# An antibody Fv against a bacterial helix-turn-helix protein

The target is a bacterial protein with a cro/C1-type helix-turn-helix domain.

Target sequence: MNTKEVFGKRFKEIRKKFGYTQDKMAEIAGIEPQSISKIESGKNFPLLSNLDKIATKLGISLEDFFDYKHIETDENMRTEIVEIFDSLNIQDKQKLLRLARVLKI

Starting Fv: VH: EVKLEESGGGLVQPGGSMKLSCATSGFILKDYFMDWVRQSPEKGLEWVAEIPADDDEGATYYAESVKGRFTISRDDSKRRVYLQMNTLRAEDTGIYYCTGANKEITGYQYWGQGTLVTVSA VL: DVVMTQTPLSLPVSLGNQASISCRSSQSVVDLLGENYLHWYLQKPGQSPKLLIYKASNRFSGVPDRFSGSGSGTDFTLKISRVEAEDLGVYFCSQDLHAPETFGSGTKLEIK

Computed backbone of the complex, before any changes:
């Protein structure tokens, strides 16, 4: 997944978190809804001025558009699996390992 | 080999309706942005409509001049893209191209040969 | 809408000579990552347009290396180093950063 694709997923996630349609998000950013669709699909990347308008309206920082921790990239999935494993007692660690072995082909 | 082939054009009276079809092959249709672009001597090349690559939104987009009158749709199982044109006007006359683009290139990689639409009394 | 202005509108050229076509956009077509959403197409007589150059400077598959694109922001140039008969037709630039996508009016390349 490239930079525009990961960003597009995060952008869509933020929009949906605030319950906005693409039309409403476009209105906030001062662009067309088609441009929102292109950003979210990873076809285009927004102008800084577009992100700034959205961040200001939503009361979030520009940094929040780059918080990819929970997007299912290989790196993020690996990190989450380790955190889950570390939080489990020994019996559930063993169960998790047995389930993982079933998927291993 | 990628192929796009438009059909369904012809002569129609103002106020009439027409449905264009685009048969596609050689690529996974749902992974592409599919657009209709028309060409006339008066306006040159003019974007008409887009259906994005498959997402959960189901959104479609239209040029202001055709909004409310035209509907783009896609049937992934039949590998076809359609343009339903209603309430046609003389200014809708032109050659209509089916086009495809991926998100890496963004520009229109694939063009059909076009189908002529003539709106005349 | 972003207006794409091409010059010249007609370009007579002798075979083997260089041709240069200009495209200017009414708004910048570069994004925050530095990518220029400016594309060049060739429409040969009796044919549909075909992609030549995407994102200002990248040759599309199968396009000869005598075609080159340059420029950024609002000013773009397509160059053909040694014009061949198969290069004749109408060249269009387009932008797809700002909705709606818009095209230039075309430059007709023809034999002098």

The site centred on the target's Glu32–Ser41 stretch and the following Gly42–Leu47 loop, with Lys4, Lys12 and Lys16 nearby. Structures and outcomes were all computed, not measured.

Numbering is sequential along each chain. Binder residues are marked heavy-chain or light-chain; all others belong to the target. The parent is the best design going into a round.

## The light-chain loops and CDR-H3

Round 1 mutated light-chain leucine 32 to isoleucine and light-chain aspartate 96 to glutamine. The leucine had packed against Phe45, and the aspartate had made a backbone hydrogen bond with Asn44. The pair came out behind in the prediction. No reliable pose emerged, and neither mutation could be singled out.

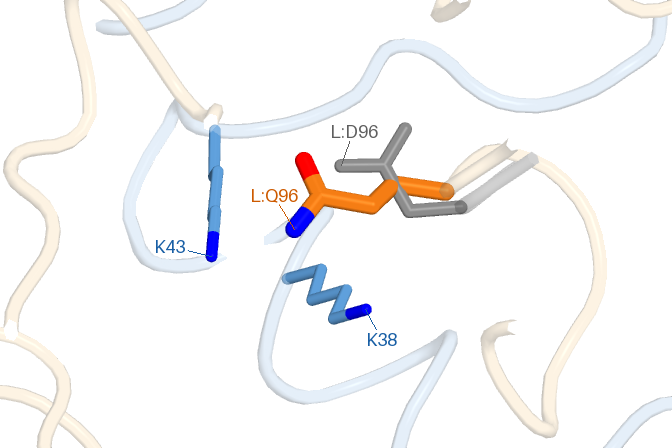
Light-chain aspartate 96 to glutamine near Lys38 and Lys43, with the old side chain gray, the new one orange and target residues blue. In every panel, a dashed line is a polar contact in that particular model; the text goes by what most predictions agree on, which may be fewer bonds.

Round 2 changed light-chain alanine 99 to phenylalanine, where the alanine had rested against Glu32 and Gln34. Computed binding fell sharply. The pose was uncertain, but a bulky ring probably did not suit this close, polar contact.

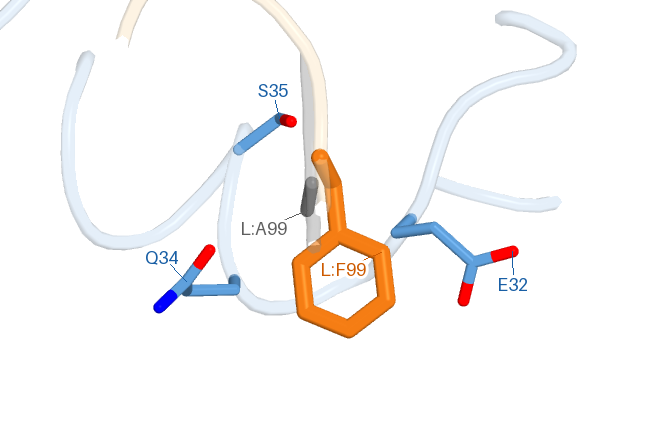
Light-chain alanine 99 to phenylalanine, with Glu32, Gln34 and Ser35.

Round 3 combined heavy-chain alanine 101 to glycine with light-chain glutamate 101 to glutamine. The alanine had grazed Lys43, while the glutamate had hydrogen-bonded to Gln34 and formed a salt bridge with Lys38. Computed binding went down. Without a dependable pose, added loop flexibility and lost charge were both possible causes.

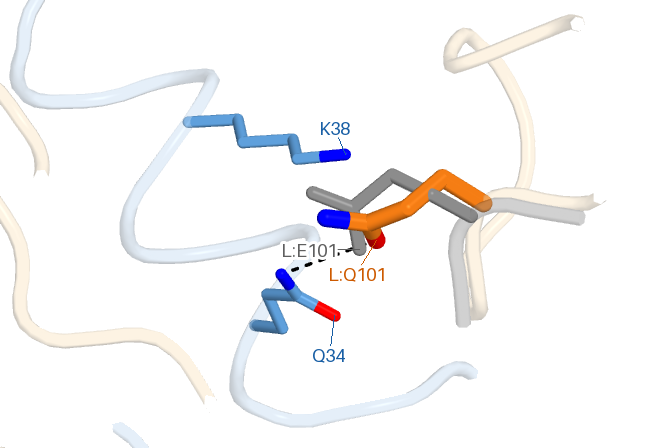
Light-chain glutamate 101 to glutamine, with Gln34 and Lys38.

Round 4 mutated heavy-chain alanine 53 to proline and heavy-chain threonine 106 to valine. The alanine had no steady target contact, and the threonine had packed against Lys43. This design came out ahead in the prediction and became the parent. The valine kept the packing and added a backbone hydrogen bond with Lys43, while the proline stayed off the target. A better match to the lysine's hydrocarbon stem or a stiffer CDR-H2 may have helped.

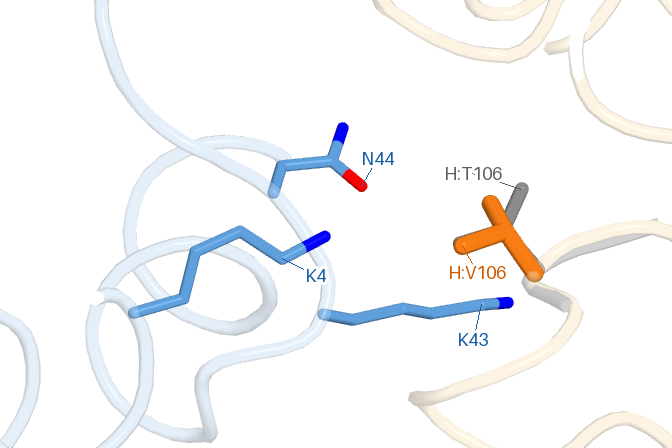
Heavy-chain threonine 106 to valine, with Lys4, Lys43 and Asn44.

## Around the target's first helix

Round 5 paired heavy-chain lysine 103 to tyrosine with light-chain leucine 33 to aspartate. The lysine had formed a salt bridge with Glu5 and touched Gly42 and Lys43; the leucine had covered Thr3, Lys4 and Phe45. The prediction put this design far behind, with no trustworthy pose. Losing a charge pair and placing a carboxylate beside an aromatic ring could each have been costly.

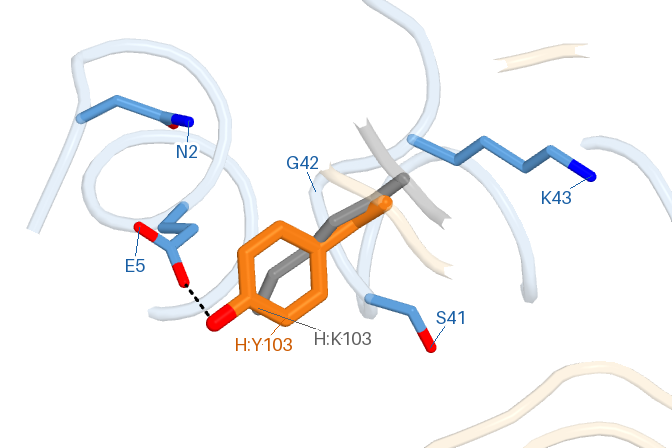
Heavy-chain lysine 103 to tyrosine, with Glu5, Gly42 and Lys43.

Round 6 again changed light-chain leucine 33 to aspartate, now with light-chain tyrosine 37 to glutamate. The tyrosine had packed against Asn44 and hydrogen-bonded to Lys4 and the Phe45 backbone. Computed binding dropped steeply, and the pose was unresolved. Despite the nearby Lys4, two acids apparently could not replace the packing of the original side chains.

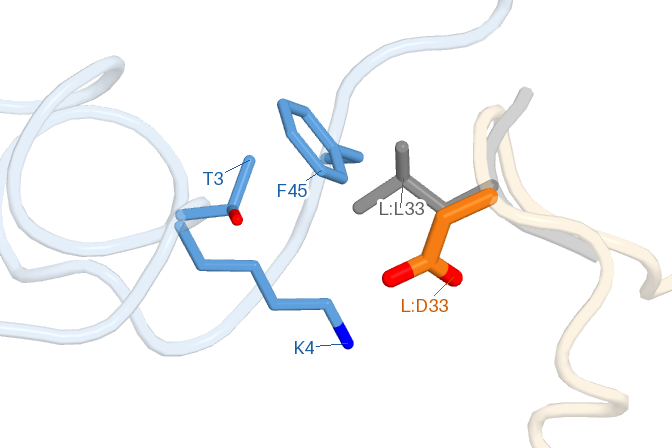
Light-chain leucine 33 to aspartate, with Thr3, Lys4 and Phe45.

## The heavy chain against the Gln34–Ser41 helix

Round 7 mutated heavy-chain glutamate 50 to aspartate and heavy-chain asparagine 102 to histidine. The glutamate had hydrogen-bonded to Gln34, and the asparagine had brushed Lys43. The prediction was essentially level, so the parent stayed. The shorter acid only just reached Gln34, the histidine made no lasting contact, and light-chain Ala99 lost its packing on Gln34. Those contacts seemed dispensable here.

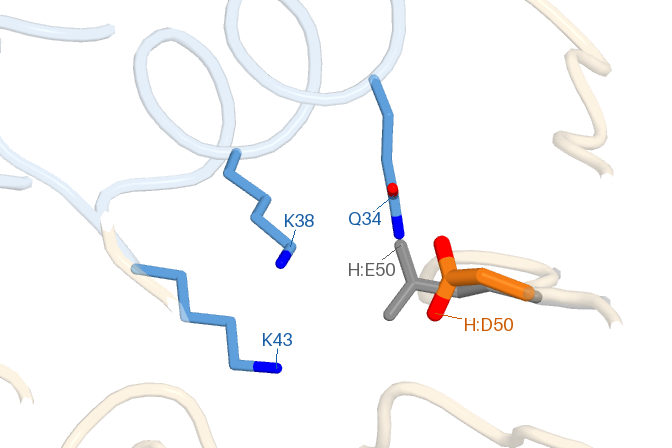
Heavy-chain glutamate 50 to aspartate, with Gln34, Lys38 and Lys43.

Round 8 changed heavy-chain proline 52 to lysine; the proline had only skimmed Ser37. The mutant came out far behind in the prediction. The lysine made faint contacts with Gln22, Ser37 and Ser41. Heavy-chain Tyr61 gained a hydrogen bond to Ser37, and heavy-chain Glu57 lost its packing on Gln22. These shifts hardly explained the loss, though the proline may have shaped CDR-H2.

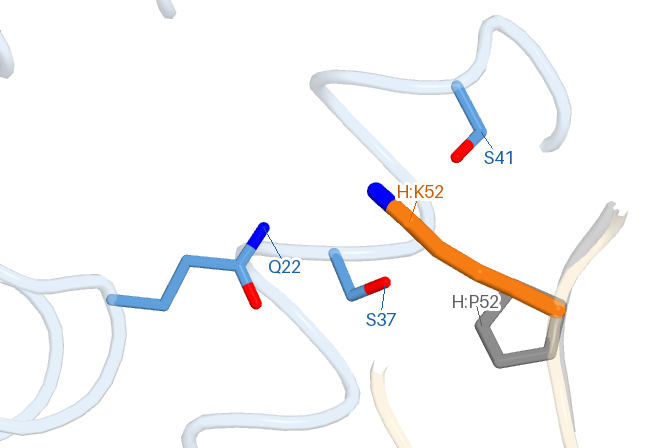
Heavy-chain proline 52 to lysine, with Gln22, Ser37 and Ser41.

Round 9 mutated heavy-chain phenylalanine 33 to methionine, removing a ring that had lain against Ser41 and Lys43. Computed binding went far down, and no convincing pose remained. A flexible chain was probably a poor substitute for that flat, rigid surface.

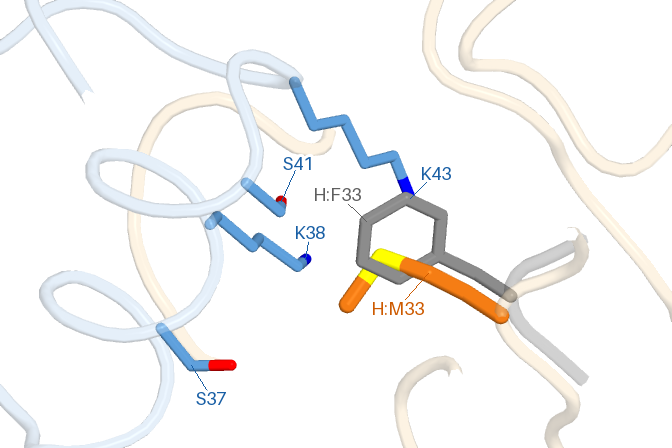
Heavy-chain phenylalanine 33 to methionine, with Ser37, Lys38, Ser41 and Lys43.

## Along the Lys43–Leu47 loop

Round 10 changed light-chain leucine 97 to arginine. The leucine had made only glancing contact with Ser35, Asn44, Phe45 and Leu47. Computed binding went up, and the arginine was carried forward. It hydrogen-bonded to Asn44 through both backbone and side chain, and to the Phe45 backbone. Salt bridges appeared from heavy-chain Glu50 to Lys38 and from light-chain Asp31 to Lys4, although heavy-chain Glu57 and Lys103 each lost some packing. A long hydrogen-bond donor likely suited the loop's exposed polar groups.

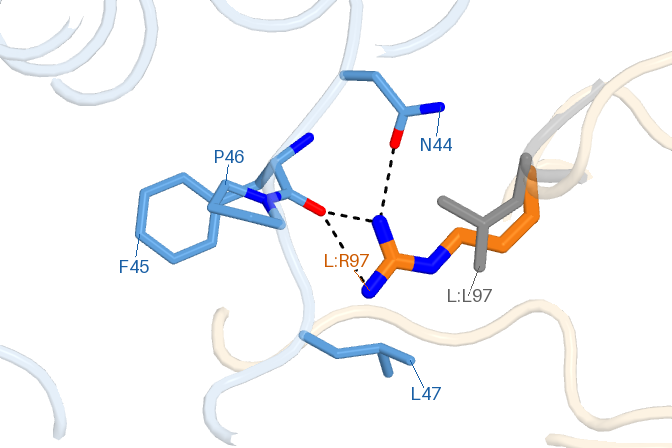
Light-chain leucine 97 to arginine, with Asn44, Phe45, Pro46 and Leu47, and the old binder laid onto the new pose.

Round 11 mutated heavy-chain alanine 101 to tryptophan, at a position that had scarcely reached Lys43. The design finished well behind the parent in the prediction. The tryptophan packed against Lys38 and Lys43, and light-chain Asp96 gained a salt bridge to Lys43, but heavy-chain Phe33 and Lys103 both lost their packing on that lysine. The large ring seemed to displace better contacts.

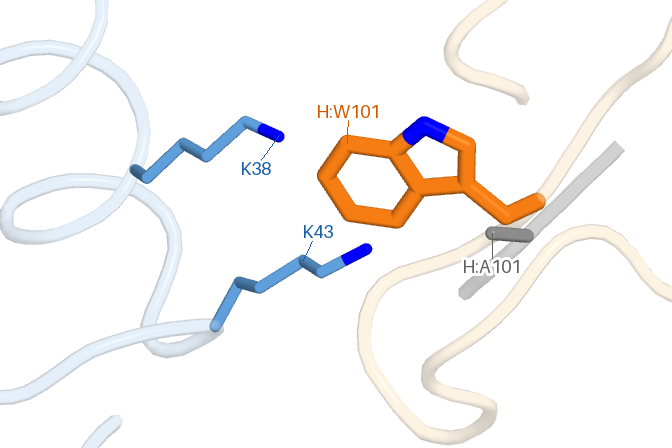
Heavy-chain alanine 101 to tryptophan, with Lys38 and Lys43.

Round 12 combined heavy-chain aspartate 56 to serine with light-chain arginine 97 to methionine. The aspartate had formed salt bridges with Lys12 and Lys16, and the arginine had bonded to Asn44 and Phae45's backbone. Computed binding declined. The serine had no steady contact, the methionine merely packed against Leu47, and both salt bridges gained in round 10 vanished. Either mutation could have contributed.

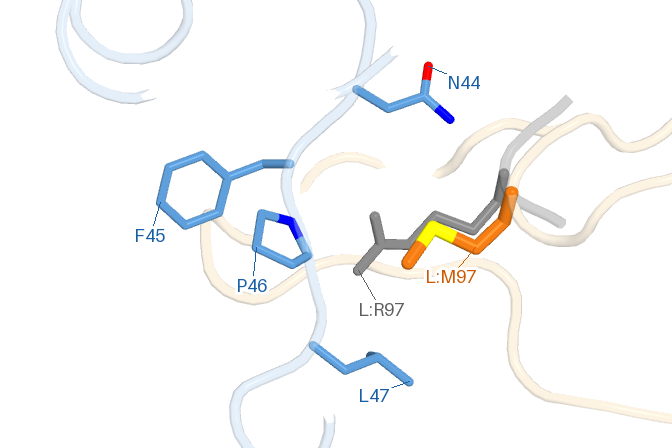
Light-chain arginine 97 to methionine, with Asn44, Phe45, Pro46 and Leu47.

Round 13 changed light-chain tyrosine 37 to leucine. In this parent, the tyrosine had hydrogen-bonded to Lys4 and packed against Asn44. The mutant fell far behind in the prediction. Leucine kept only the Asn44 packing, and heavy-chain Val106 lost its backbone bond with Lys43, though heavy-chain Glu50 gained a salt bridge there. Together with round 6, this suggested a need for the ring's reach and its hydroxyl.

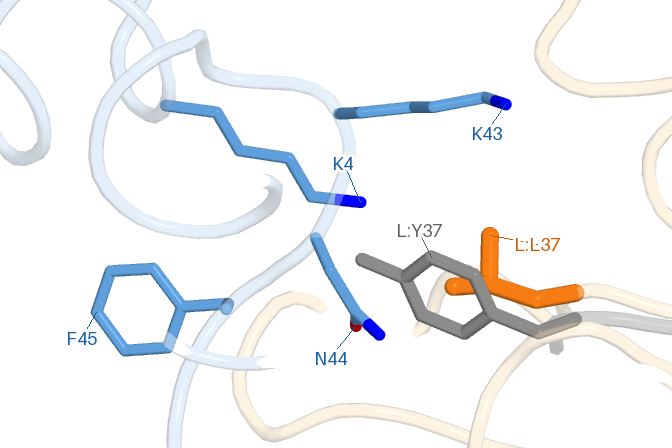
Light-chain tyrosine 37 to leucine, with Lys4, Lys43, Asn44 and Phe45.

## The light-chain rim

Round 14 mutated light-chain glutamate 101 to alanine, removing the group that had bonded to Gln34 and Lys38. Computed binding held roughly steady, and the parent was kept. The alanine made no stable contact, but heavy-chain Glu50, which served the same two residues, may have sufficed. Lost charge alone therefore looked a less likely explanation for round 3, although the parents differed.

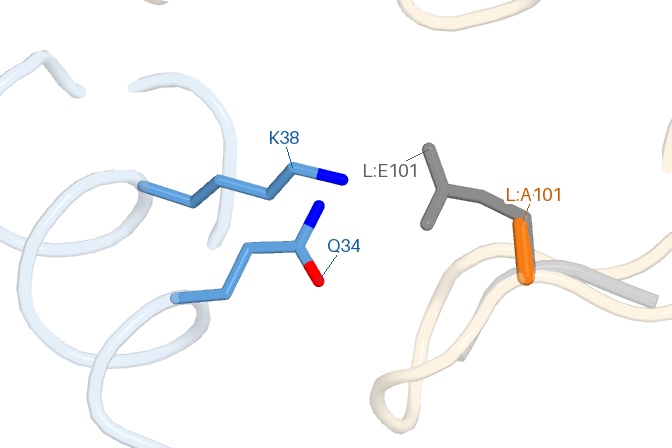
Light-chain glutamate 101 to alanine, with Gln34 and Lys38.

Round 15 changed light-chain leucine 33 to tyrosine, over Thr3, Lys4 and Phe45. The prediction hardly moved, so the leucine stayed. Tyrosine covered the same residues, while light-chain Asp31 lost its packing on Phe45 and heavy-chain Glu57 regained contact with Lys12. Either large, mostly nonpolar side chain appeared adequate.

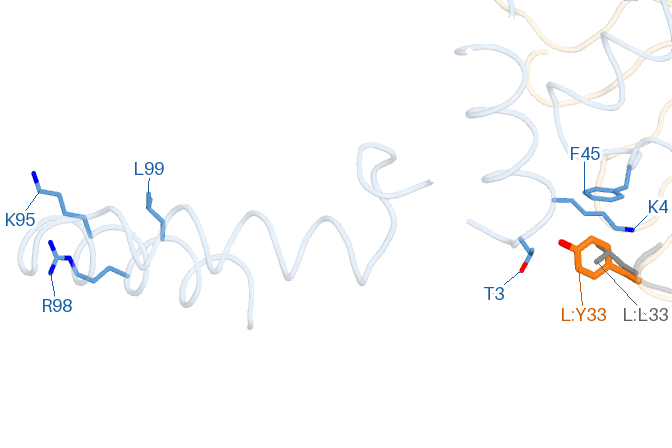
Light-chain leucine 33 to tyrosine, with Thr3, Lys4 and Phe45.

Round 16 paired heavy-chain glycine 58 to asparagine with light-chain aspartate 31 to threonine. The glycine had no regular target contact; the aspartate had packed against Phe45 and formed a salt bridge with Lys4. The pair came out ahead in the prediction and was kept. The threonine retained only the packing, and the asparagine stayed clear of the target. Light-chain Tyr37 gained packing on Lys43 and a hydrogen bond to its backbone, and heavy-chain Lys103 again touched Gly42. Closer seating on the loop may have outweighed the lost salt bridge, but neither mutation was tested alone.

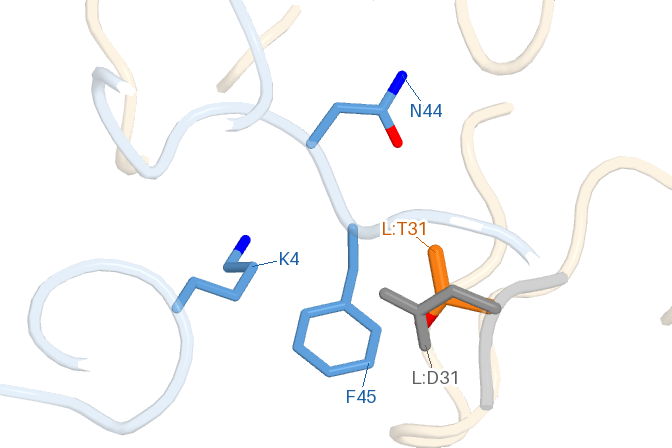
Light-chain aspartate 31 to threonine, with Lys4, Asn44 and Phe45.

## What the target wants

The round 16 design was the best overall, far ahead of the start in the prediction and with a confidently modelled interface. It carried heavy-chain Pro53, Asn58 and Val106, and light-chain Thr31 and Arg97.

Final Fv: VH: EVKLEESGGGLVQPGGSMKLSCATSGFILKDYFMDWVRQSPEKGLEWVAEIPPDDDENATYYAESVKGRFTISRDDSKRRVYLQMNTLRAEDTGIYYCTGANKEIVGYQYWGQGTLVTVSA VL: DVVMTQTPLSLPVSLGNQASISCRSSQSVVTLLGENYLHWYLQKPGQSPKLLIYKASNRFSGVPDRFSGSGSGTDFTLKISRVEAEDLGVYFCSQDRHAPETFGSGTKLEIK

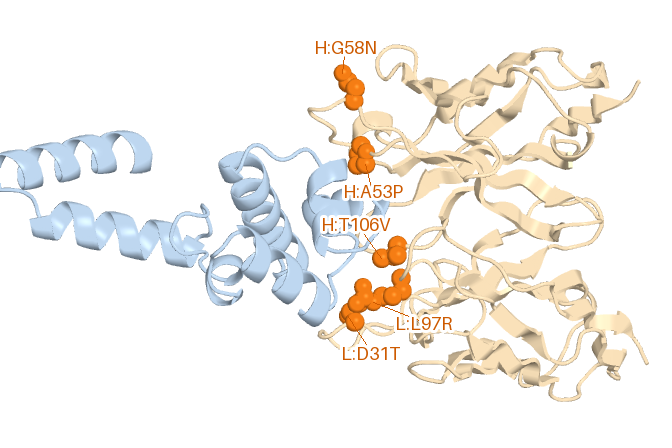
The final complex, with the target pale blue, the binder pale orange and side chains that differ from the start as orange spheres.

The predictions favored a close grip on the target's Lys43–Phe45 segment. Single mutations supported an aromatic ring at heavy-chain 33, tyrosine at light-chain 37 and a long hydrogen-bond donor, arginine, at light-chain 97. Paired mutations were consistent with valine at heavy-chain 106 against Lys43 and uncharged light-chain residues 31 to 33 over Phae45's ring.

Charge pairs seemed unequal in value. Those from heavy-chain Asp56 to Lys12 and Lys16, and from heavy-chain Lys103 to Glu5, looked worth keeping but were never isolated, whereas light-chain Glu101 was expendable.

The predictions argued against bulky rings at light-chain 99 or heavy-chain 101, lysine in place of heavy-chain Pro52 and, less certainly, acids at light-chain 33 or 37.